# Designing a minibinder against CheD

The target was the probable chemoreceptor glutamine deamidase CheD from Rhodobacterales.

Target sequence: MSQPENIIHIIQGQFHVSNRPGDVLATVLGSCVAACLYDPENKVGGMNHFLLPGSDPNAGSNVKYGAHSMEMLINTLIRKGAMRNRIEAQLFGGGNVVKGISRIGESNASFARKFVMDEGLKLTKTDLGGKTGRRVRFNCTTGFAKVQVFNVVEEQPQRPTRPAARPTKPVGEVELF

Starting binder sequence: SREEDYERALRIIERFARAAENGENPGFEVEEEEEEDEEDEEFFKSPIYYRIFAMDLLSALLQ

The two are predicted to dock like this:
């Protein structure tokens, strides 16, 4: 390793931008989308993580929410020296990982792809949709994203009998008078 | 049915939330098994990812 990594975890509703070598942004995606944006000349990058509040990507409230998430990320990149016409975009997530949960992931993916196209950002990589989850790490100063695709086992293999140990306290009740 | 699917999703969410606290594998199956650096495996196996994923699922379920 030529540089110690500083791992910054990005959860829903957050974003981060850095030009510091060694900063790595990391997240896990089911239905949410992460946009990783990078200026290869200025060597500054950032990541967000968002989920639209409804299933219609064209509904006005969804457009406003998604645009805000993307605009905050873009504006912070520009404040740190990025040029809009150099920003490269990578998009990940938008999966329907667990059967029976809303297909909101498709709406997220559709919105993110359209936003990048409409704003003239260079879309260089996608891994969107499907039935898989994704773990993503993104190096802010190199623009390199590593993606690990995963599935969730819906029926967990049997564990030792429940409970293996008694709770120290009854849930929601007073055990003693 | 829809009620059954909802309850299954809640069980999965709770499984991941519990895994975030105790480190047990919550049923995570990696699809791409080429070769991974040992550091990449350590990086991706952190229990914090179980919590992040549980919140992602919960957010989607509550839509």
């Amino acid at each position: 390793m030529s540089q110690p990594e500083n791992i910054i975890h990005i959860i829903q509703g957050q974003f981060h931008v850095s030009n510091r070598p060694g900063d790595v942004l990391a997240t896990v995606l089911g239905s949410c989308v992460a946009a990783c944006l990078y200026d290869p000349e200025n060597k500054v990058g950032g990541m967000n993580h968002f989920l639209l509040p409804g299933s219609d990507p064209n509904a006005g409230s969804n457009v406003k929410y998604g645009a805000h998430s993307m605009e905050m990320l873009i504006n912070t990149l520009i404040r740190k020296g990025a040029m809009r016409n150099r920003i490269e975009a990578q998009l990940f997530g938008g999966g329907n990982v667990v059967k029976g949960i809303s297909r909101i992931g498709e709406s997220n993916a559709s919105f993110a792809r359209k936003f990048v196209m409409d704003e003239g950002l260079k879309l260089t990589k996608t891994d969107l949709g499907g039935k898989t989850g994704r773990r993503v790490r993104f190096n802010c100063t190199t623009g390199f994203a590593k993606v690990q695709v995963f599935n969730v086992v819906e029926e967990q293999p049997q564990r030792p009998t429940r409970p293996a140990a008694r709770p120290t306290k009854p849930v929601g009740e007073v055990e003693l008078f | 049915s829809r009620e059954e699917d909802y309850e299954r999703a809640l069980r999965i969410i709770e499984r991941f939330a519990r895994a975030a606290e105790n480190g047990e594998n919550p049923g995570f199956e990696v699809e791409e098994e080429e070769e991974e650096d040992e550091e990449d495996e350590e990086f991706f196996k952190s229990p914090i990812y179980y919590r992040i994923f549980a919140m992602d699922l919960l957010s989607a379920l509550l839509q």

All structures and outcomes here were computed, so each verdict reflects how a prediction saw the interface and none comes from an experiment.

## 1. I12H

The modelled interface deteriorated with I12H. In the binder's first helix, I12 had rested against target V98 and E154, whereas the histidine variant could not be placed reliably on the target. A polar ring was probably a poor substitute for a branched hydrocarbon beside that valine. The starting design remained the current lead.

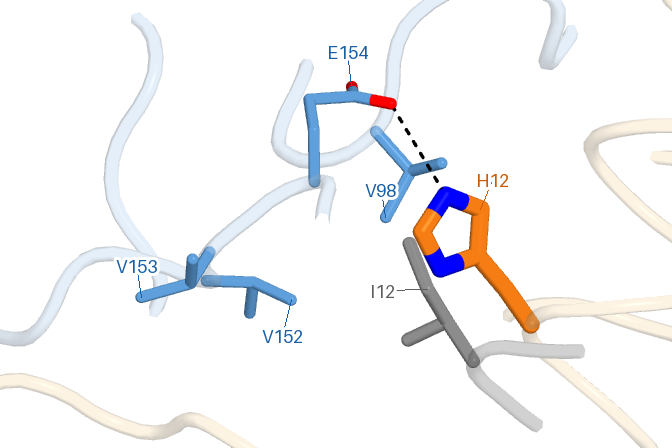
I12H near target V98, V152, V153 and E154, with the old side chain in gray, the new one in orange and target residues in blue. These views use one predicted model apiece and draw its polar contacts as dashes; a bond that most other predictions lack is treated as absent in the text.

## 2. F43Y

F43Y, in the binder's second helix, was predicted to be tolerated. Phenylalanine had touched target I7, A26 and R137. Tyrosine kept I7 and R137, gave up A26, and reached E5 with a hydrogen bond. The polar gain may have merely offset the lost packing, and F43 stayed.

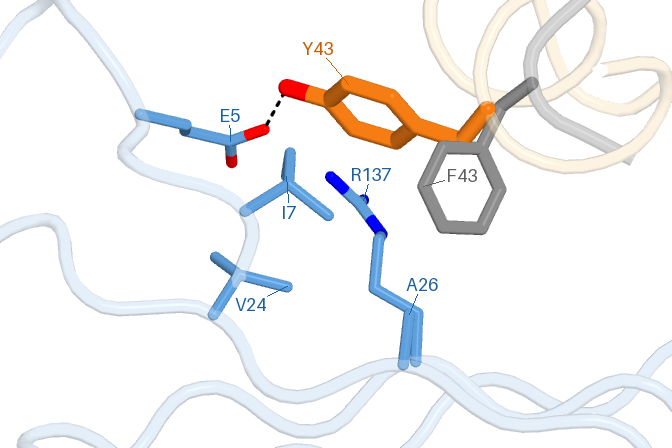
F43Y among target E5, I7, V24, A26 and R137.

## 3. E39K

The charge reversal E39K left the modelled interaction essentially unchanged. Neither side chain at this position in the second helix made lasting contact with the target, which likely explains the indifference. The replacement was not kept.

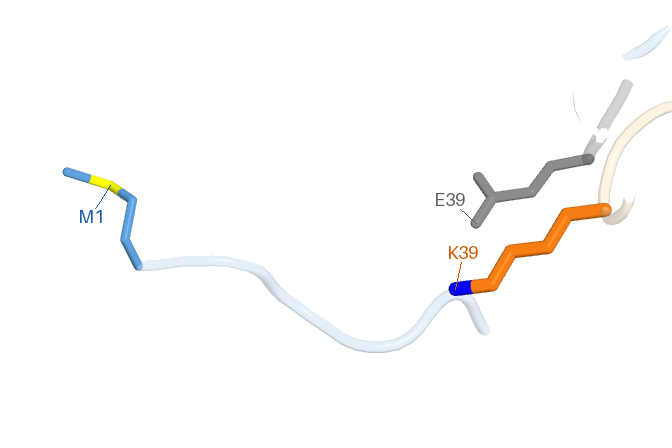
E39K shown with target M1.

## 4. F28K + D56K

F28K + D56K was predicted to be severely damaging, and no reliable binding arrangement emerged. On the binder's strand, F28 had lain against target R135 and F150. In the third helix, D56 had hydrogen-bonded to the backbone of target G30, S31 and C32.

Lysine at 28 would bring positive charge near an arginine, while lysine at 56 could not accept hydrogen bonds from backbone NH groups as aspartate can. Either could have been responsible, and both were discarded.

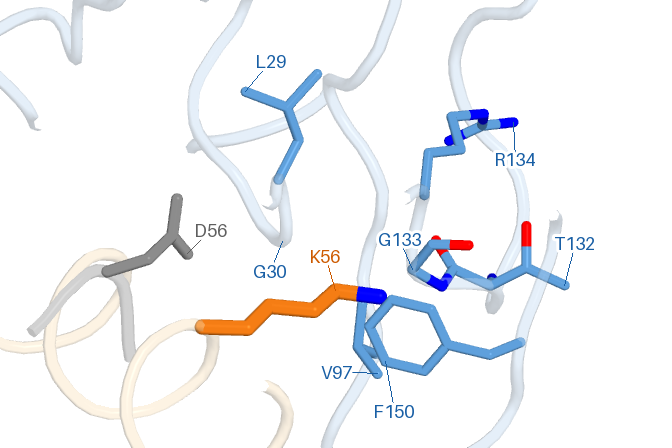
D56K, with the variant overlaid on the earlier design's pose, near target L29, G30, V97, R134 and F150.

## 5. S59H

With S59H, the modelled interface held steady. Serine in the third helix had hydrogen-bonded to target Q12, and histidine instead leaned against Q12 and L51. The exchange brought no clear benefit, so the current lead kept S59.

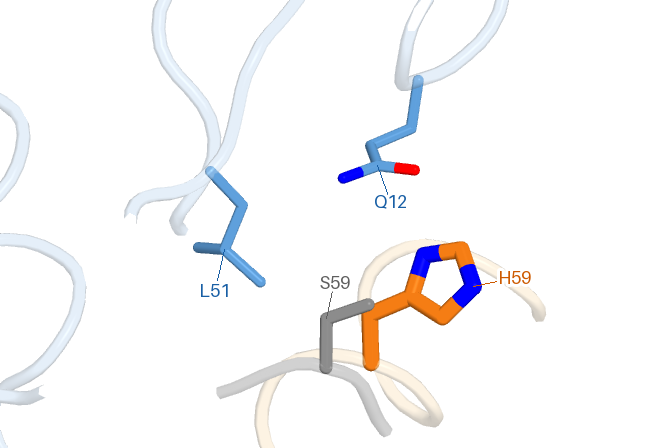
S59H beside target Q12 and L51.

## 6. F44Y

F44Y made no appreciable difference to the modelled interaction. F44, in the second helix, had touched target R135, R137 and Q148 and hydrogen-bonded to R135 through its backbone. Tyrosine preserved all but the R137 contact, while binder R8 gained a salt bridge to target E154. The hydroxyl found no partner on the target, and the replacement was dropped.

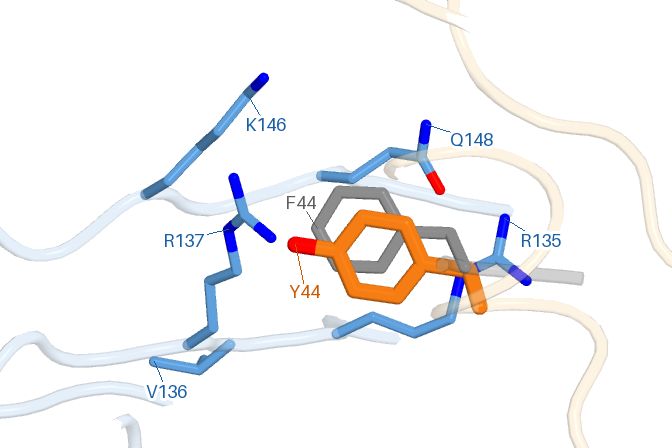
F44Y with target R135, V136, R137, K146 and Q148.

## 7. R8K + S59A

Together, R8K + S59A were predicted to be tolerated. In the first helix, lysine lost the contact R8 had made with target E154. Alanine at 59 could not hydrogen-bond to target Q12 and only grazed it and L51. Binder D5 and I12 picked up target K99 and V152, respectively. Neither original side chain appeared essential, but the current lead was unchanged.

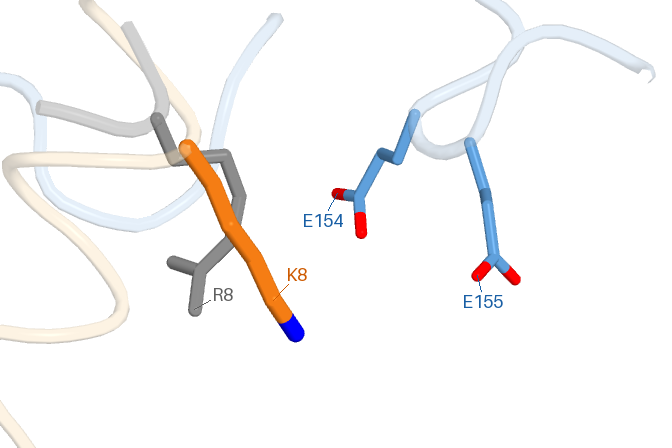
R8K near target E154 and E155.

## 8. A9I

The modelled interface was about as good with A9I as without it. In the first helix, alanine had touched target I101, and the larger isoleucine reached V98 as well. Among other shifts, binder I12 gained target V152, but binder F16 lost V152 and L57 lost V98. The extra bulk seemed mostly to redistribute packing, and A9 was retained.

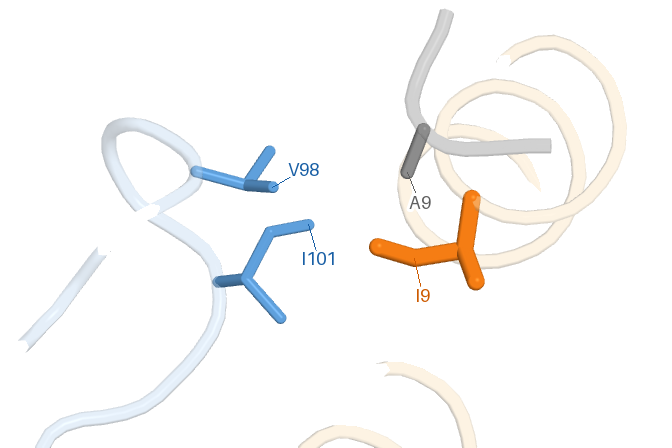
A9I against target V98 and I101.

## 9. F44W

F44W made the modelled interaction much stronger. Tryptophan kept the packing against target R135, reached A26 and V136, and hydrogen-bonded to Q148. The R137 contact and the backbone hydrogen bond to R135 disappeared, while neighbouring binder F43 gained target V24.

The larger indole probably covered this patch of target strands more fully than phenylalanine or tyrosine could, and its ring NH offered a hydrogen bond donor. This design became the current lead.

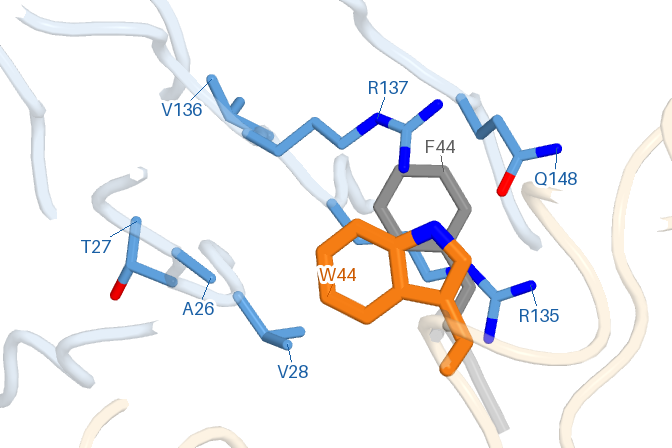
F44W among target A26, T27, V28, R135, V136, R137 and Q148.

## 10. F28Y

On the W44 background, F28Y was predicted to be tolerated. Tyrosine still lay against target R135 and F150 and added a hydrogen bond to R135. Nearby, binder W44 traded target A26 for V28 and R137, and binder F43 lost target V24. These shifts may have cancelled any gain from the new bond, and F28 stayed.

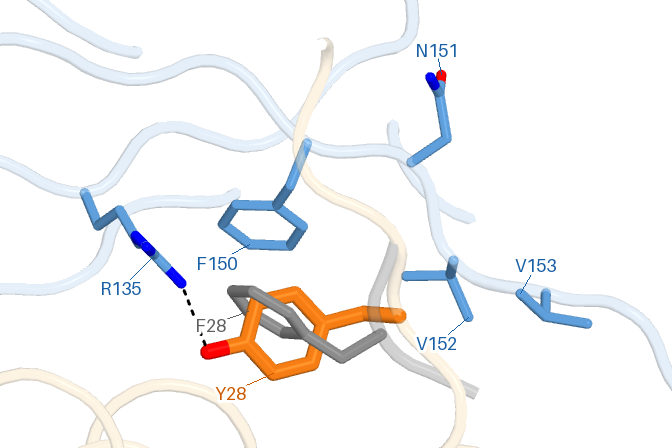
F28Y beside target R135, F150, N151, V152 and V153.

## 11. E29L

E29L had no clear effect on the modelled interface. Both residues paired with target N151 through backbone hydrogen bonds and touched V153. This strand position apparently contributed mainly through its main chain, which leucine supplied just as well. The replacement was not adopted.

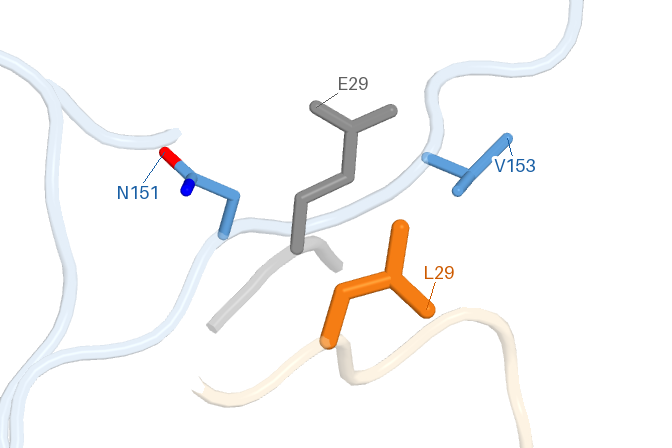
E29L alongside target N151 and V153.

## 12. D40A

The modelled interaction got weaker with D40A. From the second helix, aspartate had formed salt bridges with target R137 and K146, whereas alanine made no persistent contact. Binder F43 and W44 also shifted their packing. Removing the negative charge from this basic patch was the likeliest cause, and the current lead kept D40.

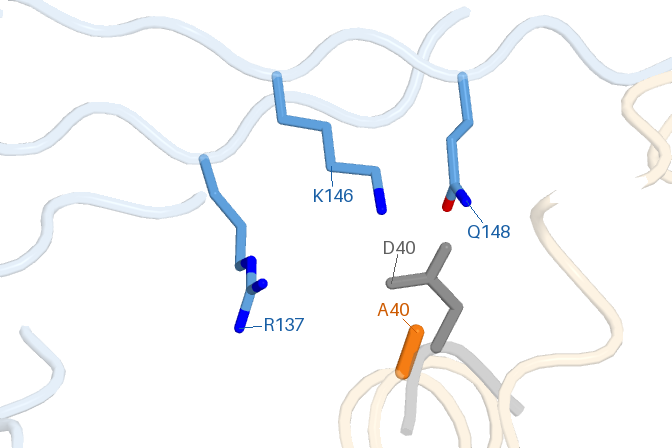
D40A facing target R137, K146 and Q148.

## 13. Y49Q

Y49Q was predicted to be advantageous. In the third helix, tyrosine had hydrogen-bonded to target H9 and packed against H9, A26 and V28. Glutamine gave these up and hydrogen-bonded to target R135. Binder F28, I52 and D56 also gained contacts with target V28, T27 and H49, respectively.

A slimmer, polar side chain may have satisfied the arginine while letting its neighbours settle closer. The design carrying W44 and Q49 became the current lead.

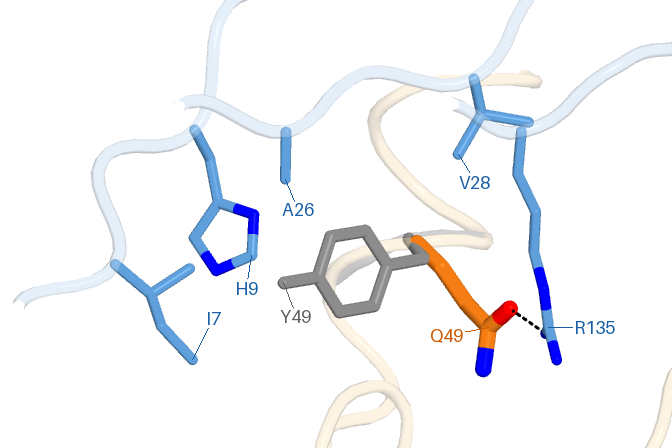
Y49Q with target I7, H9, A26, V28 and R135.

## 14. F28Y

With Q49 in place, F28Y made the modelled interface deteriorate sharply. Tyrosine again touched target R135 and F150 and hydrogen-bonded to R135, but it lost the contact phenylalanine now had with target V28. Binder F43, W44 and I52 lost target V24, A26 and T27, respectively, although some contacts formed elsewhere.

The same replacement had been neutral alongside Y49. Perhaps the hydroxyl crowded a site where Q49 already engaged R135. It was rejected, and it showed that a tolerance seen in one background need not carry over to another.

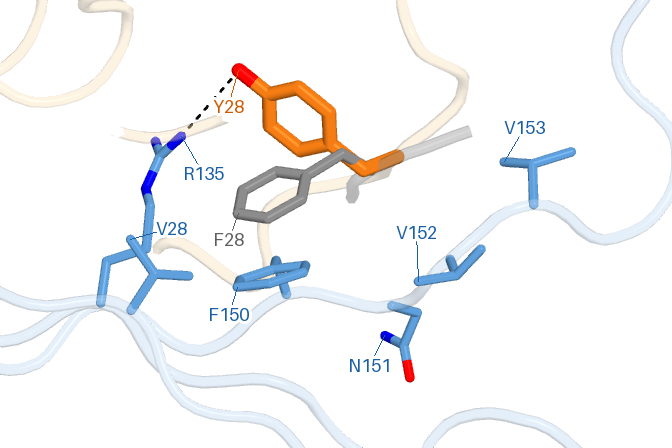
F28Y in the Q49 background, near target V28, R135, F150 and V152.

## 15. F28Y + D40E

The modelled interaction was far weaker with F28Y + D40E. Y28 again bonded to target R135 and lost target V28. The longer glutamate at 40 kept the salt bridge to target K146, but only touched R137 and lost aspartate's hydrogen bond to Q148.

Since F28Y alone had already caused a large predicted drop, this design showed only that D40E did not rescue it. Neither replacement was carried forward.

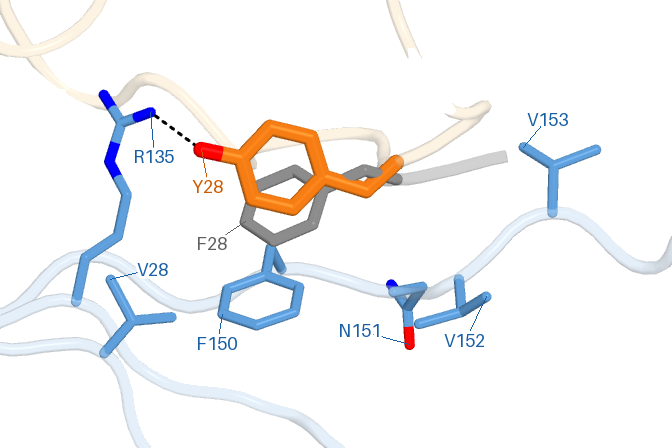
F28Y from the F28Y + D40E design, with target V28, R135, F150 and V152.

## 16. Q49F

Q49F was predicted to be strongly damaging. Phenylalanine packed against target V28 and F150 but could not keep glutamine's hydrogen bond to R135. Binder F28 lost target V28 and R135, suggesting that the new ring intruded on its space. A new salt bridge from binder D40 to target R135 did not compensate, and Q49 remained.

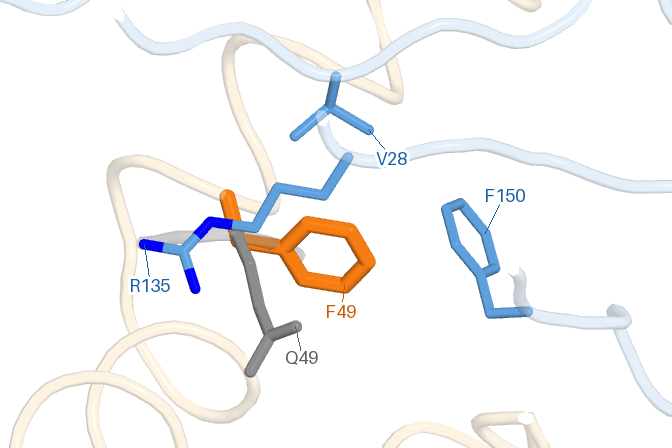
Q49F next to target V28, R135 and F150.

## 17. R8T

R8T left the modelled interaction at about the same strength. In the current lead, arginine had formed a salt bridge with target E154 and a hydrogen bond to the backbone of K99. Threonine made no lasting contact, though binder D5 and L61 gained target K99 and I101, respectively. As with lysine earlier, the arginine's contacts looked dispensable, but the replacement was not kept.

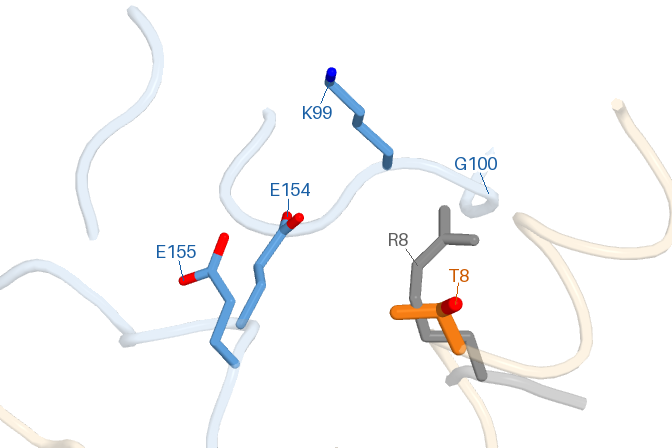
R8T near target K99, G100, E154 and E155.

## 18. V30L + E31A

The modelled interface improved with V30L + E31A. At the end of the binder's strand, V30 had packed against target Q148, while leucine only brushed R135, Q148, V149 and F150. In the following loop, alanine kept E31's backbone pairing and packing with target V149 but lost its hydrogen bond to N151.

The replaced side chains themselves explained little. The gain may have come from binder E34, which now touched target Q148 and V149 and hydrogen-bonded to the V149 backbone. Binder W44 lost its bond to target Q148, so that bond was apparently not essential. Neither replacement was tested alone, and both entered the current lead.

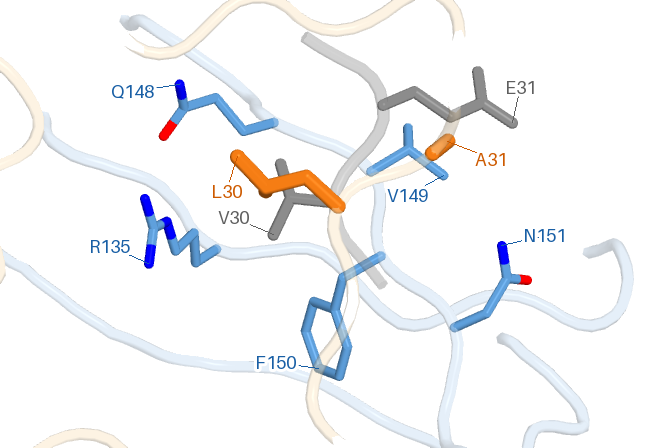
V30L + E31A along target R135, Q148, V149, F150 and N151.

## 19. Q49M

Q49M made the modelled interaction much weaker. Methionine touched target H9, A26 and V28, much as the original tyrosine had, and gave up the hydrogen bond to R135. Binder W44 regained its bond to target Q148, but binder E34 lost V149 and E35 lost a backbone hydrogen bond to Q148.

That a flexible side chain of similar size fared so poorly suggested that glutamine's polar amide mattered, beyond its slim shape. The current lead kept Q49.

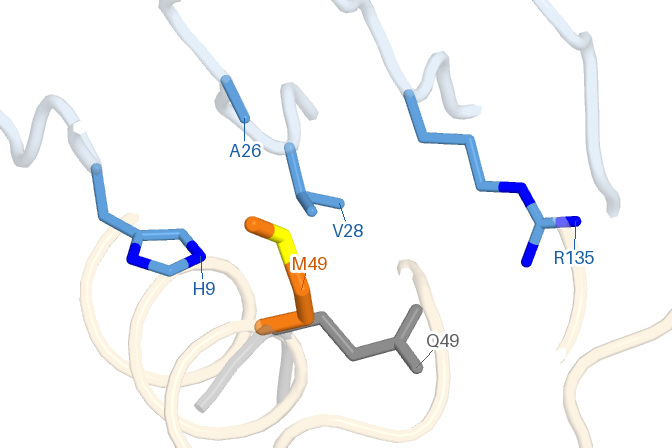
Q49M among target H9, A26, V28 and R135.

## The best design and what CheD favors

The best design overall was design 18, carrying F44W + Y49Q + V30L + E31A. Its interface was confidently predicted and much improved over the start.

Final binder sequence: SREEDYERALRIIERFARAAENGENPGFELAEEEEEDEEDEEFWKSPIQYRIFAMDLLSALLQ

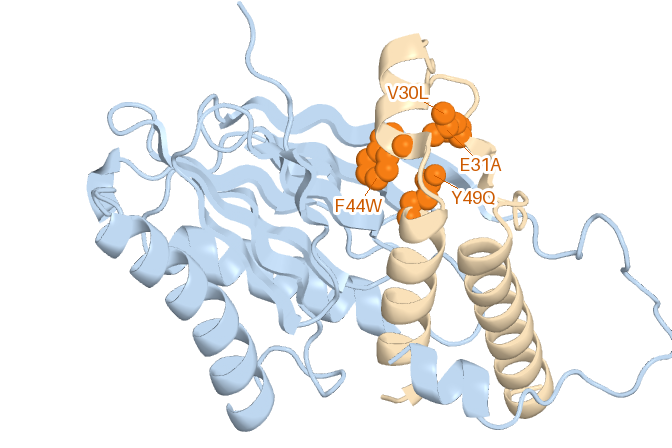
The whole final complex, with the target pale blue, the binder pale orange and side chains that differ from the start as orange spheres.

The predictions favored a close fit around target R135, with tryptophan at binder position 44, glutamine at 49 and phenylalanine at 28. They also favored aspartate at binder 40, facing target R137 and K146, and isoleucine over histidine at binder 12, beside target V98.

Binder positions 27, 29 and 31 paired with target V153, N151 and V149 through the backbone, and L30 with A31 was the preferred combination there. Binder D56 bonded to the backbone of target G30 to C32 and looked worth preserving, though it was never replaced alone. Binder I52 and F53 supplied hydrophobic packing around target V28 but went untested. Binder positions 8, 9, 29, 39, 43 and 59 accepted the replacements tried without clear gain.

The things to avoid, according to the predictions, were a hydrophobic or aromatic side chain at binder 49, tyrosine at 28 alongside Q49, loss of the acid at 40, histidine at 12, and lysines at 28 and 56 together.